# Swaps in an antibody Fv against a Bacillota serine aminopeptidase

The starting design was an antibody Fv modelled against a serine aminopeptidase S33 domain-containing protein from Bacillota, possibly a single domain of it. All structures and binding effects described here were computed, not measured.

Target: MRLMMLYGVNCTKDVWNHIVPYFKNFEIDYVEYPHEITSTAKKVDDITEWVYKNYNQHHYDAIIGHSLGGIIAMQLITKYKMKVDKLIYLDTNLKPANKFYRNLMTQKNMEKYGVSILQILNKERRFYTDELLESIQVDFDYTNLVNEIPQNIYAIYGDRGMPEYPNKIQDLNLSPQTLSNLNLVFIHNSCHMIMVENPKQLSEVIKKILEAK

Starting design: VH: EVQLQESGPSLVKPSQTLSLTCSVTGDSVSRNDWSWIRKFPGNKLEYMGYIKRNGNTYYHPSLKSRISITRDTSKNQYYLQLNSVTTEDTATYYCASDDLRVWGAGTTVTVSS VL: DIVLTQSPATLSVTPGDSVSLSCRASQSIVLFLHWYQQKSHESPRLLIKYTLLLMSGIPSRFSGSGSGTDFTLSINSVETEDFGMYFCQQSSEWPETFGGGTKLEIK

The predicted pose of the binder on its target:
């Protein structure tokens, strides 16, 4: 199986380090965006174009996109028609997130990983344009990309440590049409940084998705 | 772009009810959580409470007996009602998104006889 | 309620100086400390979330540090536009609370 891993804005491929041991038998492209590309990108499409130009030669059993990486994955399929069997995204906001979906990590995980993660985010931020950052934080809507994708889409979110929260689907703020195109999965005791916060359960869920028809 | 604007009286007498309106543009009041914050003379800020998209409300414990936050989706507005005001309620009142990223301009309310 | 104590109350500096503003919490709030700027006749503006994360559009001369109970906002080479009030705010537990503020003023 061949997989592509796309991290989100202000990250590096190191965000995947905790899941790497669970995928030893997989051929995985951990894509890393050059700073010369991110420092000039004015929109997400500019990063997506670079990814396509450098990774278009393989068939991927799945693309796994975290946060902004989910939007990049959708654009690779819709704009560039990349050969991909399944799309998985991790805590990607198709529209501006509400309070339930804005937490970076649980309190426990902030104590354990917060300093190292926030330092990476803060260092990498300077290699992104203000125009791009504003386009993905305040006033955006990528729900139309979901409607253009014929593949099964697996939308994985952290449950924020509240597995019985009654409004978690409502708080996504997605139309019934968009929701009908998504297979929603919630990972226990995690927020935005799912691959850091609960790598074991995330890896189990991804492998189950890859086995499904 | 989300914008918030407060409106209401600038002067309220003690023991009366303070009523303020926040007009929301660029977003639906029913799709997000919305807050009221006040700033006292002397620059002390207080998070008064918020209303969630499902209609549930959460209030500062010191205000719980006299505060009400409501909304009207047809007007795209949400409201603050503070009963039985005293001079200690004199402040600048702000509406804000629940994450405090977007704030209204603020409206100064004086409680005086 | 979690009390946030900011110091100093007023900080007088010349443009080009580097400054540090302190916020201390009455109990651990981990990294759930956020910084706001409020200039005269303006509403508050979010500068930093989670102690360290600089918000979009905020100049890189602003930075945050600390954890637990002791937090610092740093401004490297203050510019004339930076003068005003600075507040810290915690989101670790309800009710969310603010510090008393630090006034940054021209010397």
């Amino acid at each position: 199986m061949r997989l592509m891993m796309l991290y989100g804005v202000n990250c590096t491929k190191d965000v995947w380090n905790h899941i790497v041991p669970y995928f030893k038998n997989f051929e995985i492209d951990y894509v890393e965006y050059p700073h010369e590309i991110t420092s000039t990108a004015k929109k997400v499409d500019d990063i997506t174009e670079w990814v396509y130009k450098n990774y278009n030669q393989h068939h991927y059993d799945a693309i796994i996109g975290h946060s902004l990486g989910g939007i990049i994955a959708m654009q690779l399929i819709t704009k560039y028609k990349m050969k991909v069997d399944k799309l998985i995204y991790l805590d990607t906001n198709l529209k501006p997130a509400n309070k339930f979906y804005r937490n970076l990590m649980t309190q426990k995980n902030m104590e354990k990983y917060g300093v190292s993660i926030l330092q990476i985010l803060n260092k990498e931020r300077r290699f992104y344009t203000d125009e791009l950052l504003e386009s993905i934080q305040v006033d955006f809507d990528y729900t139309n990309l979901v409607n253009e994708i014929p593949q099964n889409i697996y939308a994985i979110y952290g449950d924020r440590g509240m597995p019985e929260y009654p409004n978690k689907i409502q708080d996504l703020n997605l139309s019934p049409q968009t929701l009908s195109n998504l297979n929603l999965v919630f990972i226990h005791n995690s927020c935005h940084m799912i691959m850091v916060e609960n790598p074991k359960q995330l890896s189990e869920v991804i492998k189950k998705i890859l086995e499904a028809k | 772009e989300v914008q918030l604007q407060e409106s209401g009286p600038s002067l309220v007498k003690p023991s009366q009810t303070l009523s303020l309106t926040c007009s929301v543009t660029g977003d639906s009041v029913s799709r997000n959580d919305w807050s009221w914050i006040r700033k006292f003379p002397g620059n002390k800020l207080e998070y008064m409470g918020y209303i969630k998209r499902n209609g549930n409300t959460y209030y500062h414990p010191s205000l719980k007996s006299r505060i009400s936050i409501t909304r009207d989706t047809s007007k795209n507005q949400y409201y603050l009602q503070l009963n039985s005001v005293t001079t200690e309620d004199t402040a600048t009142y702000y509406c804000a998104s629940d994450d405090l990223r977007v704030w209204g301009a603020g409206t100064t309310v004086t409680v005086s006889s | 309620d979690i009390v946030l104590t900011q110091s100093p109350a007023t900080l007088s500096v010349t443009p080009g100086d580097s400054v540090s503003l302190s916020c201390r919490a009455s109990q651990s709030i981990v990294l759930f400390l956020h910084w706001y700027q409020q200039k005269s006749h303006e509403s508050p503006r979010l500068l930093i979330k989670y102690t360290l994360l600089l918000m979009s559009g905020i100049p890189s001369r602003f930075s945050g540090s600390g954890s637990g109970t002791d937090f610092t906002l740093s401004i490297n080479s203050v510019e004339t536009e930076d003068f005003g009030m600075y507040f810290c705010q915690q989101s670790s537990e309800w009710p969310e609370t603010f510090g008393g503020g630090t006034k940054l003023e021209i010397k």

Heavy-chain residues carry the prefix H:, light-chain residues L:, and target residues none. Numbering is sequential along each chain and follows no antibody scheme.

The light chain lay against a largely hydrophobic helical surface, with L:Val30, L:Leu31, L:Phe32 and L:Tyr50 gathered around Met110 and L:Leu52 resting on Leu118. The remaining contacts were mostly polar. H:Asp98 and H:Asp99 formed salt bridges with Arg102, L:Glu96 with Lys99, and H:Arg53 with Asp171.

## Round 1: L:Leu31Glu and L:Leu52Phe

Computed binding went down with L:Leu31Glu and L:Leu52Phe. L:Leu31, in CDR-L1, had packed against Met110, Gly114 and Leu118, and L:Leu52, in CDR-L2, against Leu118. The variant could not be placed reliably, so its contacts were unknown. A charge on this nonpolar patch or a rigid ring beside it may have fitted poorly.

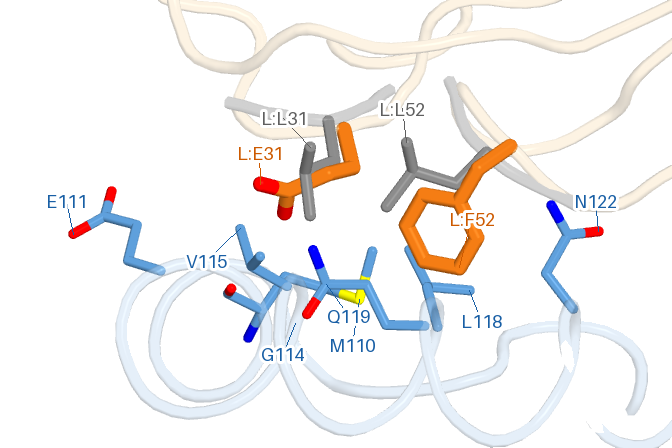
L:Leu31Glu and L:Leu52Phe laid onto the earlier pose near Met110, Gly114 and Leu118, with old side chains gray, new ones orange and target residues blue. Each close-up shows one of several predicted models, with close polar atoms joined by dashes; the discussion ignores those that don't recur across predictions.

## Round 2: L:Leu52Trp and L:Leu54Tyr

Two CDR-L2 swaps, L:Leu52Trp and L:Leu54Tyr, were expected to hurt binding. The old leucines had rested on Leu118 and Arg125 respectively, with L:Leu54 also making a backbone hydrogen bond to Arg125. No dependable pose emerged. Tryptophan might have been too bulky beside Leu118, though neither swap was tested alone.

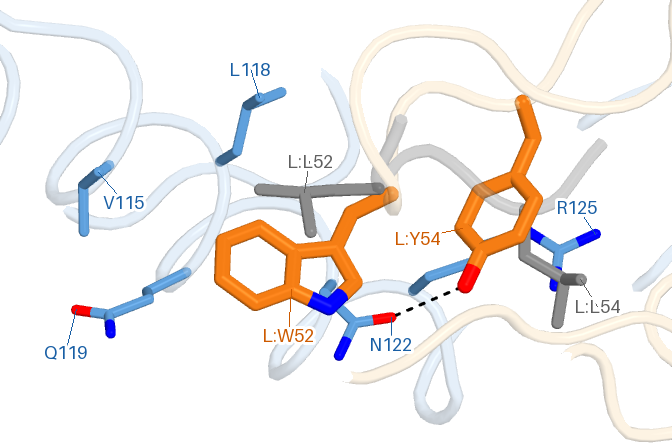
L:Leu52Trp and L:Leu54Tyr near Leu118, Asn122 and Arg125.

## Round 3: L:Leu31Trp and L:Leu53Val

With L:Leu31Trp and L:Leu53Val, the Fv was less likely to bind, by the model. L:Leu53, in CDR-L2, had only grazed Leu118, Leu121 and Asn122, whereas L:Leu31 had sat directly over Gly114. The new arrangement was uncertain, but a glycine lets a partner come close to the helix, and an indole ring could have prevented that approach.

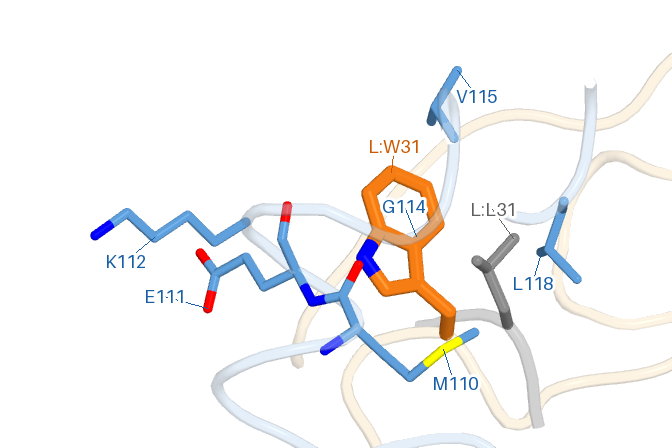
L:Leu31Trp near Met110, Gly114 and Leu118.

## Round 4: L:Leu31Gln and L:Leu54Trp

L:Leu31Gln with L:Leu54Trp was predicted to diminish binding. The first swap put a polar amide where leucine had covered Met110 and Leu118, and the second enlarged the side chain beside Arg125. Without a trustworthy pose, the cause remained open.

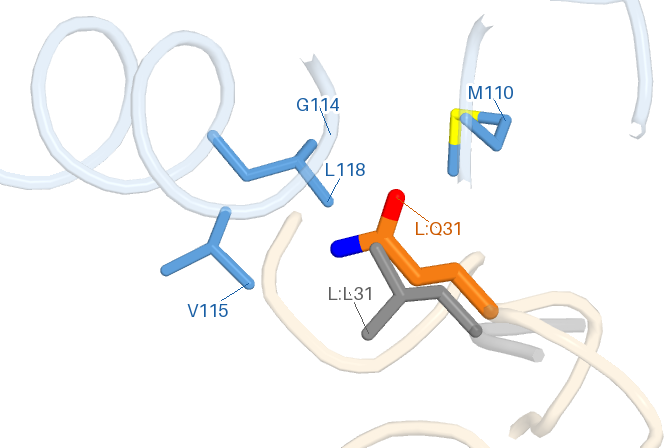
L:Leu31Gln laid onto the earlier pose near Met110, Gly114 and Leu118.

## Round 5: H:Asn54His and H:Asp99Glu

H:Asn54His and H:Asp99Glu lowered computed binding, and the starting design remained the running best. H:Asn54, in CDR-H2, had packed against Asn167, while H:Asp99, in CDR-H3, had paired with Arg102. Glutamate kept the charge but lengthened its reach, which may have disturbed that pairing. The variant's placement was too doubtful to tell.

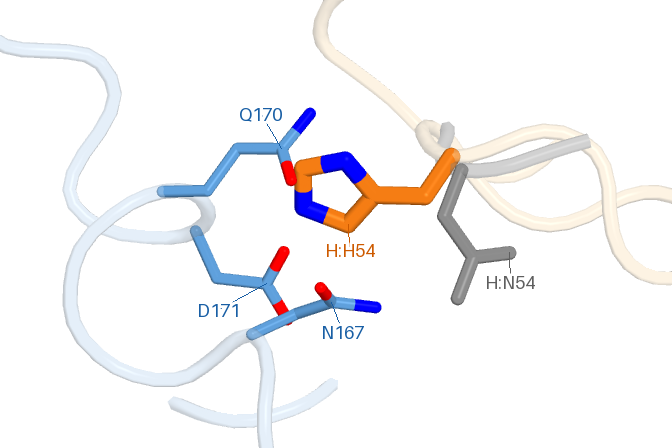
H:Asn54His laid onto the earlier pose near Asn167, Gln170 and Asp171.

## Round 6: H:Asn56Asp and L:Ser92Phe

Computed binding went up sharply with H:Asn56Asp and L:Ser92Phe, and both were carried forward. In CDR-L3, serine had only brushed Gln107, whereas phenylalanine packed against it and made a backbone hydrogen bond. In CDR-H2, position 56 went from no steady contact to a faint one with Asn167.

Elsewhere, L:Leu53 settled onto Leu121, the L:Leu54 backbone bonded to Asn122, and L:Ser56 bonded to Asp130. The ring's broader surface plausibly helped seat the light chain, although the gain belonged to the pair.

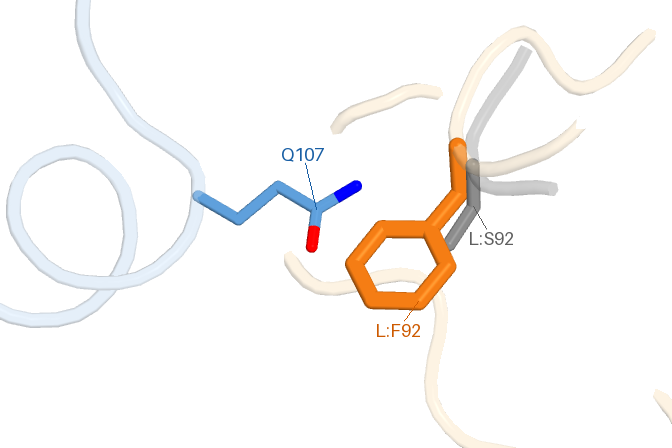
L:Ser92Phe beside Gln107.

## Round 7: H:Arg53Lys and L:Phe32Tyr

H:Arg53Lys and L:Phe32Tyr were expected to hurt binding badly. In the running best, H:Arg53 of CDR-H2 had packed against Asn173; lysine instead formed a salt bridge with Asp171. The tyrosine in CDR-L1 kept phenylalanine's packing on Gln107 and Met110 and added a hydrogen bond to the Gln107 backbone.

H:Asp33 also gained a salt bridge to Lys99, but L:Glu96 lost its own, H:Asp99 came off Arg102, and L:Tyr50 came off Leu104. The new polar links apparently did not make up for those losses.

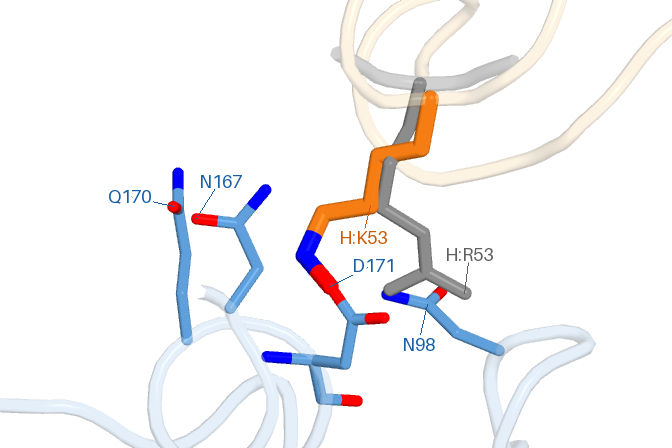
H:Arg53Lys near Asn167, Gln170 and Asp171, with the old binder laid onto the new pose.

## Round 8: H:Asp99Gly and L:Leu31Val

The pair H:Asp99Gly and L:Leu31Val made the Fv far less likely to bind, by the model. Glycine removed the side chain that had leaned on Arg102, and valine shortened the one covering Met110, Gly114 and Val115. No reliable complex resulted, and lost packing at either site could have been responsible.

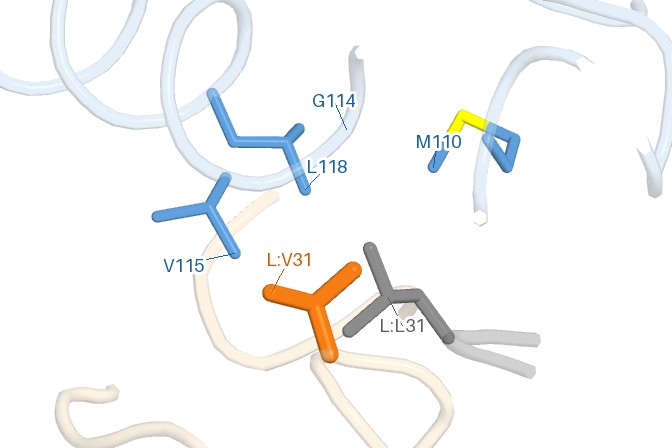
L:Leu31Val near Met110, Gly114 and Val115.

## Round 9: H:Asp98Gln and L:Tyr50Leu

H:Asp98Gln and L:Tyr50Leu were predicted to diminish binding. In CDR-H3, a salt bridge with Arg102 gave way to a hydrogen bond with Lys99. In CDR-L2, tyrosine had spanned Leu104, Met110 and Leu118, but leucine reached only Met110.

L:Leu53 picked up Leu118, while H:Arg53 left Asn173 and the bridge between L:Glu96 and Lys99 broke. Weaker charge pairing and thinner hydrophobic cover probably both mattered.

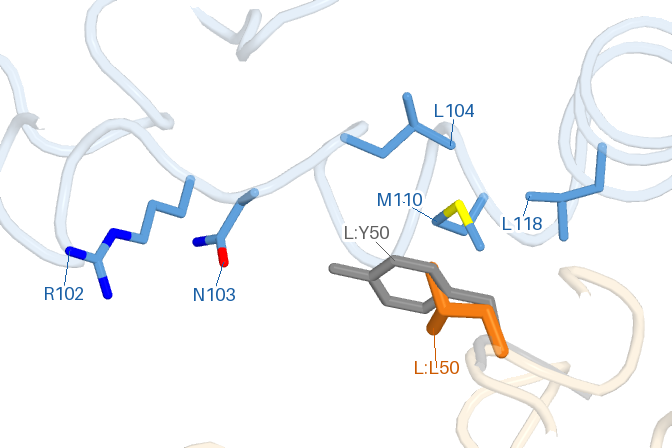
L:Tyr50Leu near Leu104, Met110 and Leu118.

## Round 10: L:Leu52Met and L:Leu53Lys

After L:Leu52Met and L:Leu53Lys, computed binding fell steeply. These leucines had rested on Leu118 and Leu121 respectively, and the variant found no convincing position. Methionine was hydrophobic but more flexible, and lysine brought a charge to a nonpolar contact, so either could have loosened the fit.

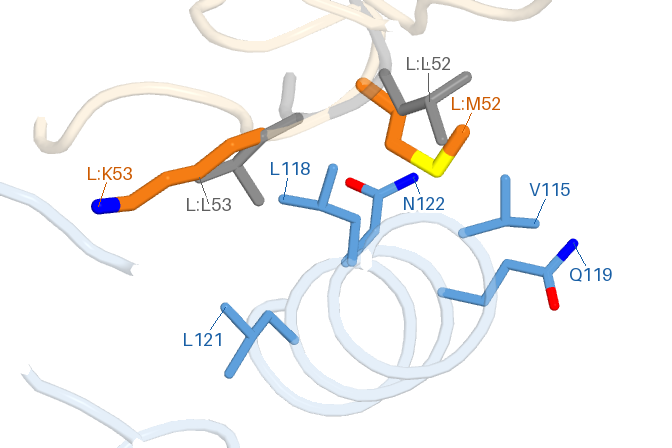
L:Leu52Met and L:Leu53Lys near Leu118, Leu121 and Asn122.

## Round 11: H:Lys52Tyr and L:Leu31Tyr

Together, H:Lys52Tyr and L:Leu31Tyr were expected to hurt binding severely. H:Lys52, in CDR-H2, had made a hydrogen bond to Tyr165 and a salt bridge with Asp171, which neutral tyrosine could not reproduce. The other tyrosine may have crowded Gly114 and Val115, but the pose was too uncertain to confirm this.

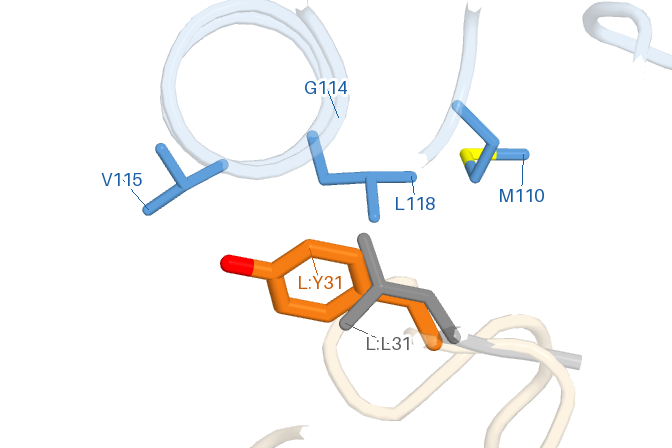
L:Leu31Tyr near Met110, Gly114 and Val115.

## Round 12: H:Ser28Tyr and L:Leu54Tyr

H:Ser28Tyr with L:Leu54Tyr was predicted to boost binding, and this variant became the running best. Position 28, in CDR-H1, made no lasting contact before or after. L:Tyr54 kept the backbone hydrogen bond to Asn122, lost the one to Arg125, and added packing against Asn122.

That packing may have helped, though the contacts explained the gain only partly. The same swap had appeared in round 2, suggesting that its partner or the earlier background accounted for that decline.

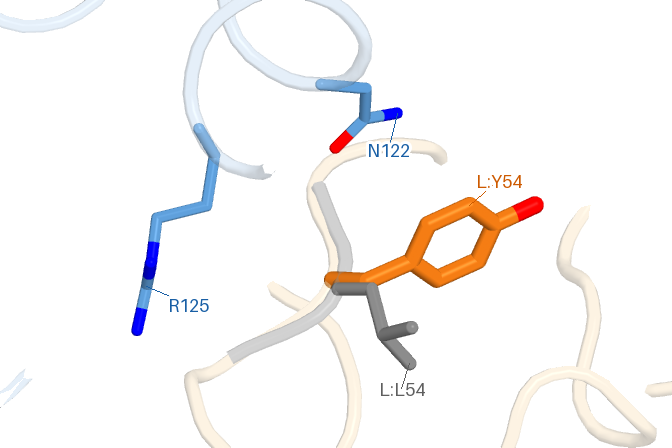
L:Leu54Tyr near Asn122 and Arg125.

## Round 13: H:Asp33Ser and L:Leu31Phe

By the model, H:Asp33Ser and L:Leu31Phe left the Fv much less likely to bind. H:Asp33, in CDR-H1, had hydrogen-bonded to the Lys99 backbone, and L:Leu31 had packed on Met110 and Gly114. The variant could not be docked with any certainty. Serine may have fallen short, or the flat ring may have suited the helix less well than leucine.

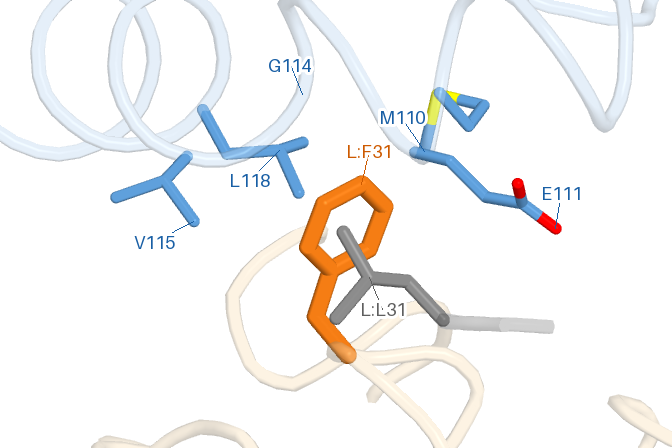
L:Leu31Phe near Met110 and Gly114.

## Round 14: H:Val29Ser and H:Asn54Ile

Computed binding rose with H:Val29Ser and H:Asn54Ile, and both were kept. Valine, in CDR-H1, had made no steady contact, but serine packed against Pro96 and hydrogen-bonded to Asp139 through its side chain and backbone. Isoleucine gave up asparagine's hydrogen bond to Gln170 while packing on both Asn167 and Gln170.

H:Arg31 also bonded to the Val138 backbone and H:Asn32 packed on Asn98. These gains seemed to outweigh H:Arg53's lost packing on Asn173 and the approach of H:Asp27 to the like-charged Asp139.

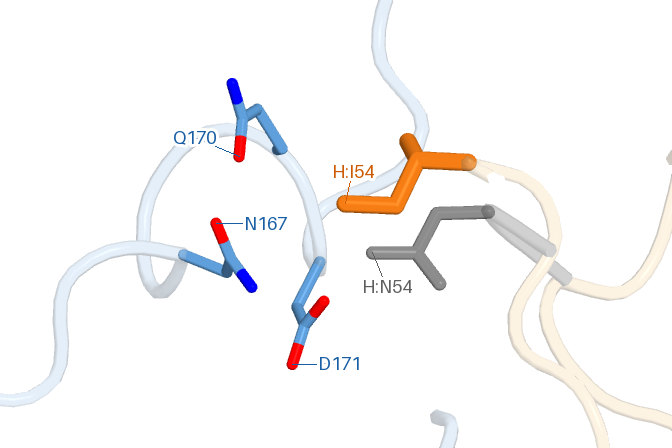
H:Asn54Ile near Asn167, Gln170 and Asp171.

## The overall best

The round 14 design was the overall best, with a confidently modelled interface and computed binding far above the start. It carried H:Ser28Tyr, H:Val29Ser, H:Asn54Ile, H:Asn56Asp, L:Leu54Tyr and L:Ser92Phe.

Final design: VH: EVQLQESGPSLVKPSQTLSLTCSVTGDYSSRNDWSWIRKFPGNKLEYMGYIKRIGDTYYHPSLKSRISITRDTSKNQYYLQLNSVTTEDTATYYCASDDLRVWGAGTTVTVSS VL: DIVLTQSPATLSVTPGDSVSLSCRASQSIVLFLHWYQQKSHESPRLLIKYTLLYMSGIPSRFSGSGSGTDFTLSINSVETEDFGMYFCQQSFEWPETFGGGTKLEIK

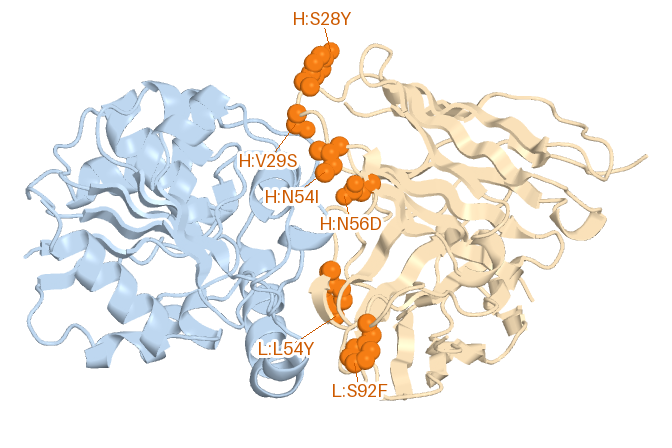
The whole final complex, with the target pale blue, the binder pale orange and the side chains that differ from the start as orange spheres.

## What this target wants

Because swaps always came in pairs, preferences at single positions remained inferences. Over Met110, Gly114, Leu118 and Leu121, the predictions favored L:Leu31, L:Leu52 and L:Leu53, flanked by the rings of L:Phe32 and L:Tyr50. Every variant that replaced one of these leucines fared worse, whether the replacement was larger, smaller, more flexible or polar. Added aromatic bulk fitted better at the margins, with L:Phe92 on Gln107 and L:Tyr54 on Asn122.

On the polar side, the predictions favored acidic H:Asp98, H:Asp99 and L:Glu96 facing Arg102 and Lys99, and basic H:Lys52 facing Asp171. They also favored a small hydroxyl at H:Ser29 for Asp139, a branched H:Ile54 against Asn167 and Gln170, and H:Asp56 bonding to Asn167. They argued against putting charge on the hydrophobic patch, removing the paired charges, or accepting new polar links at the cost of established packing.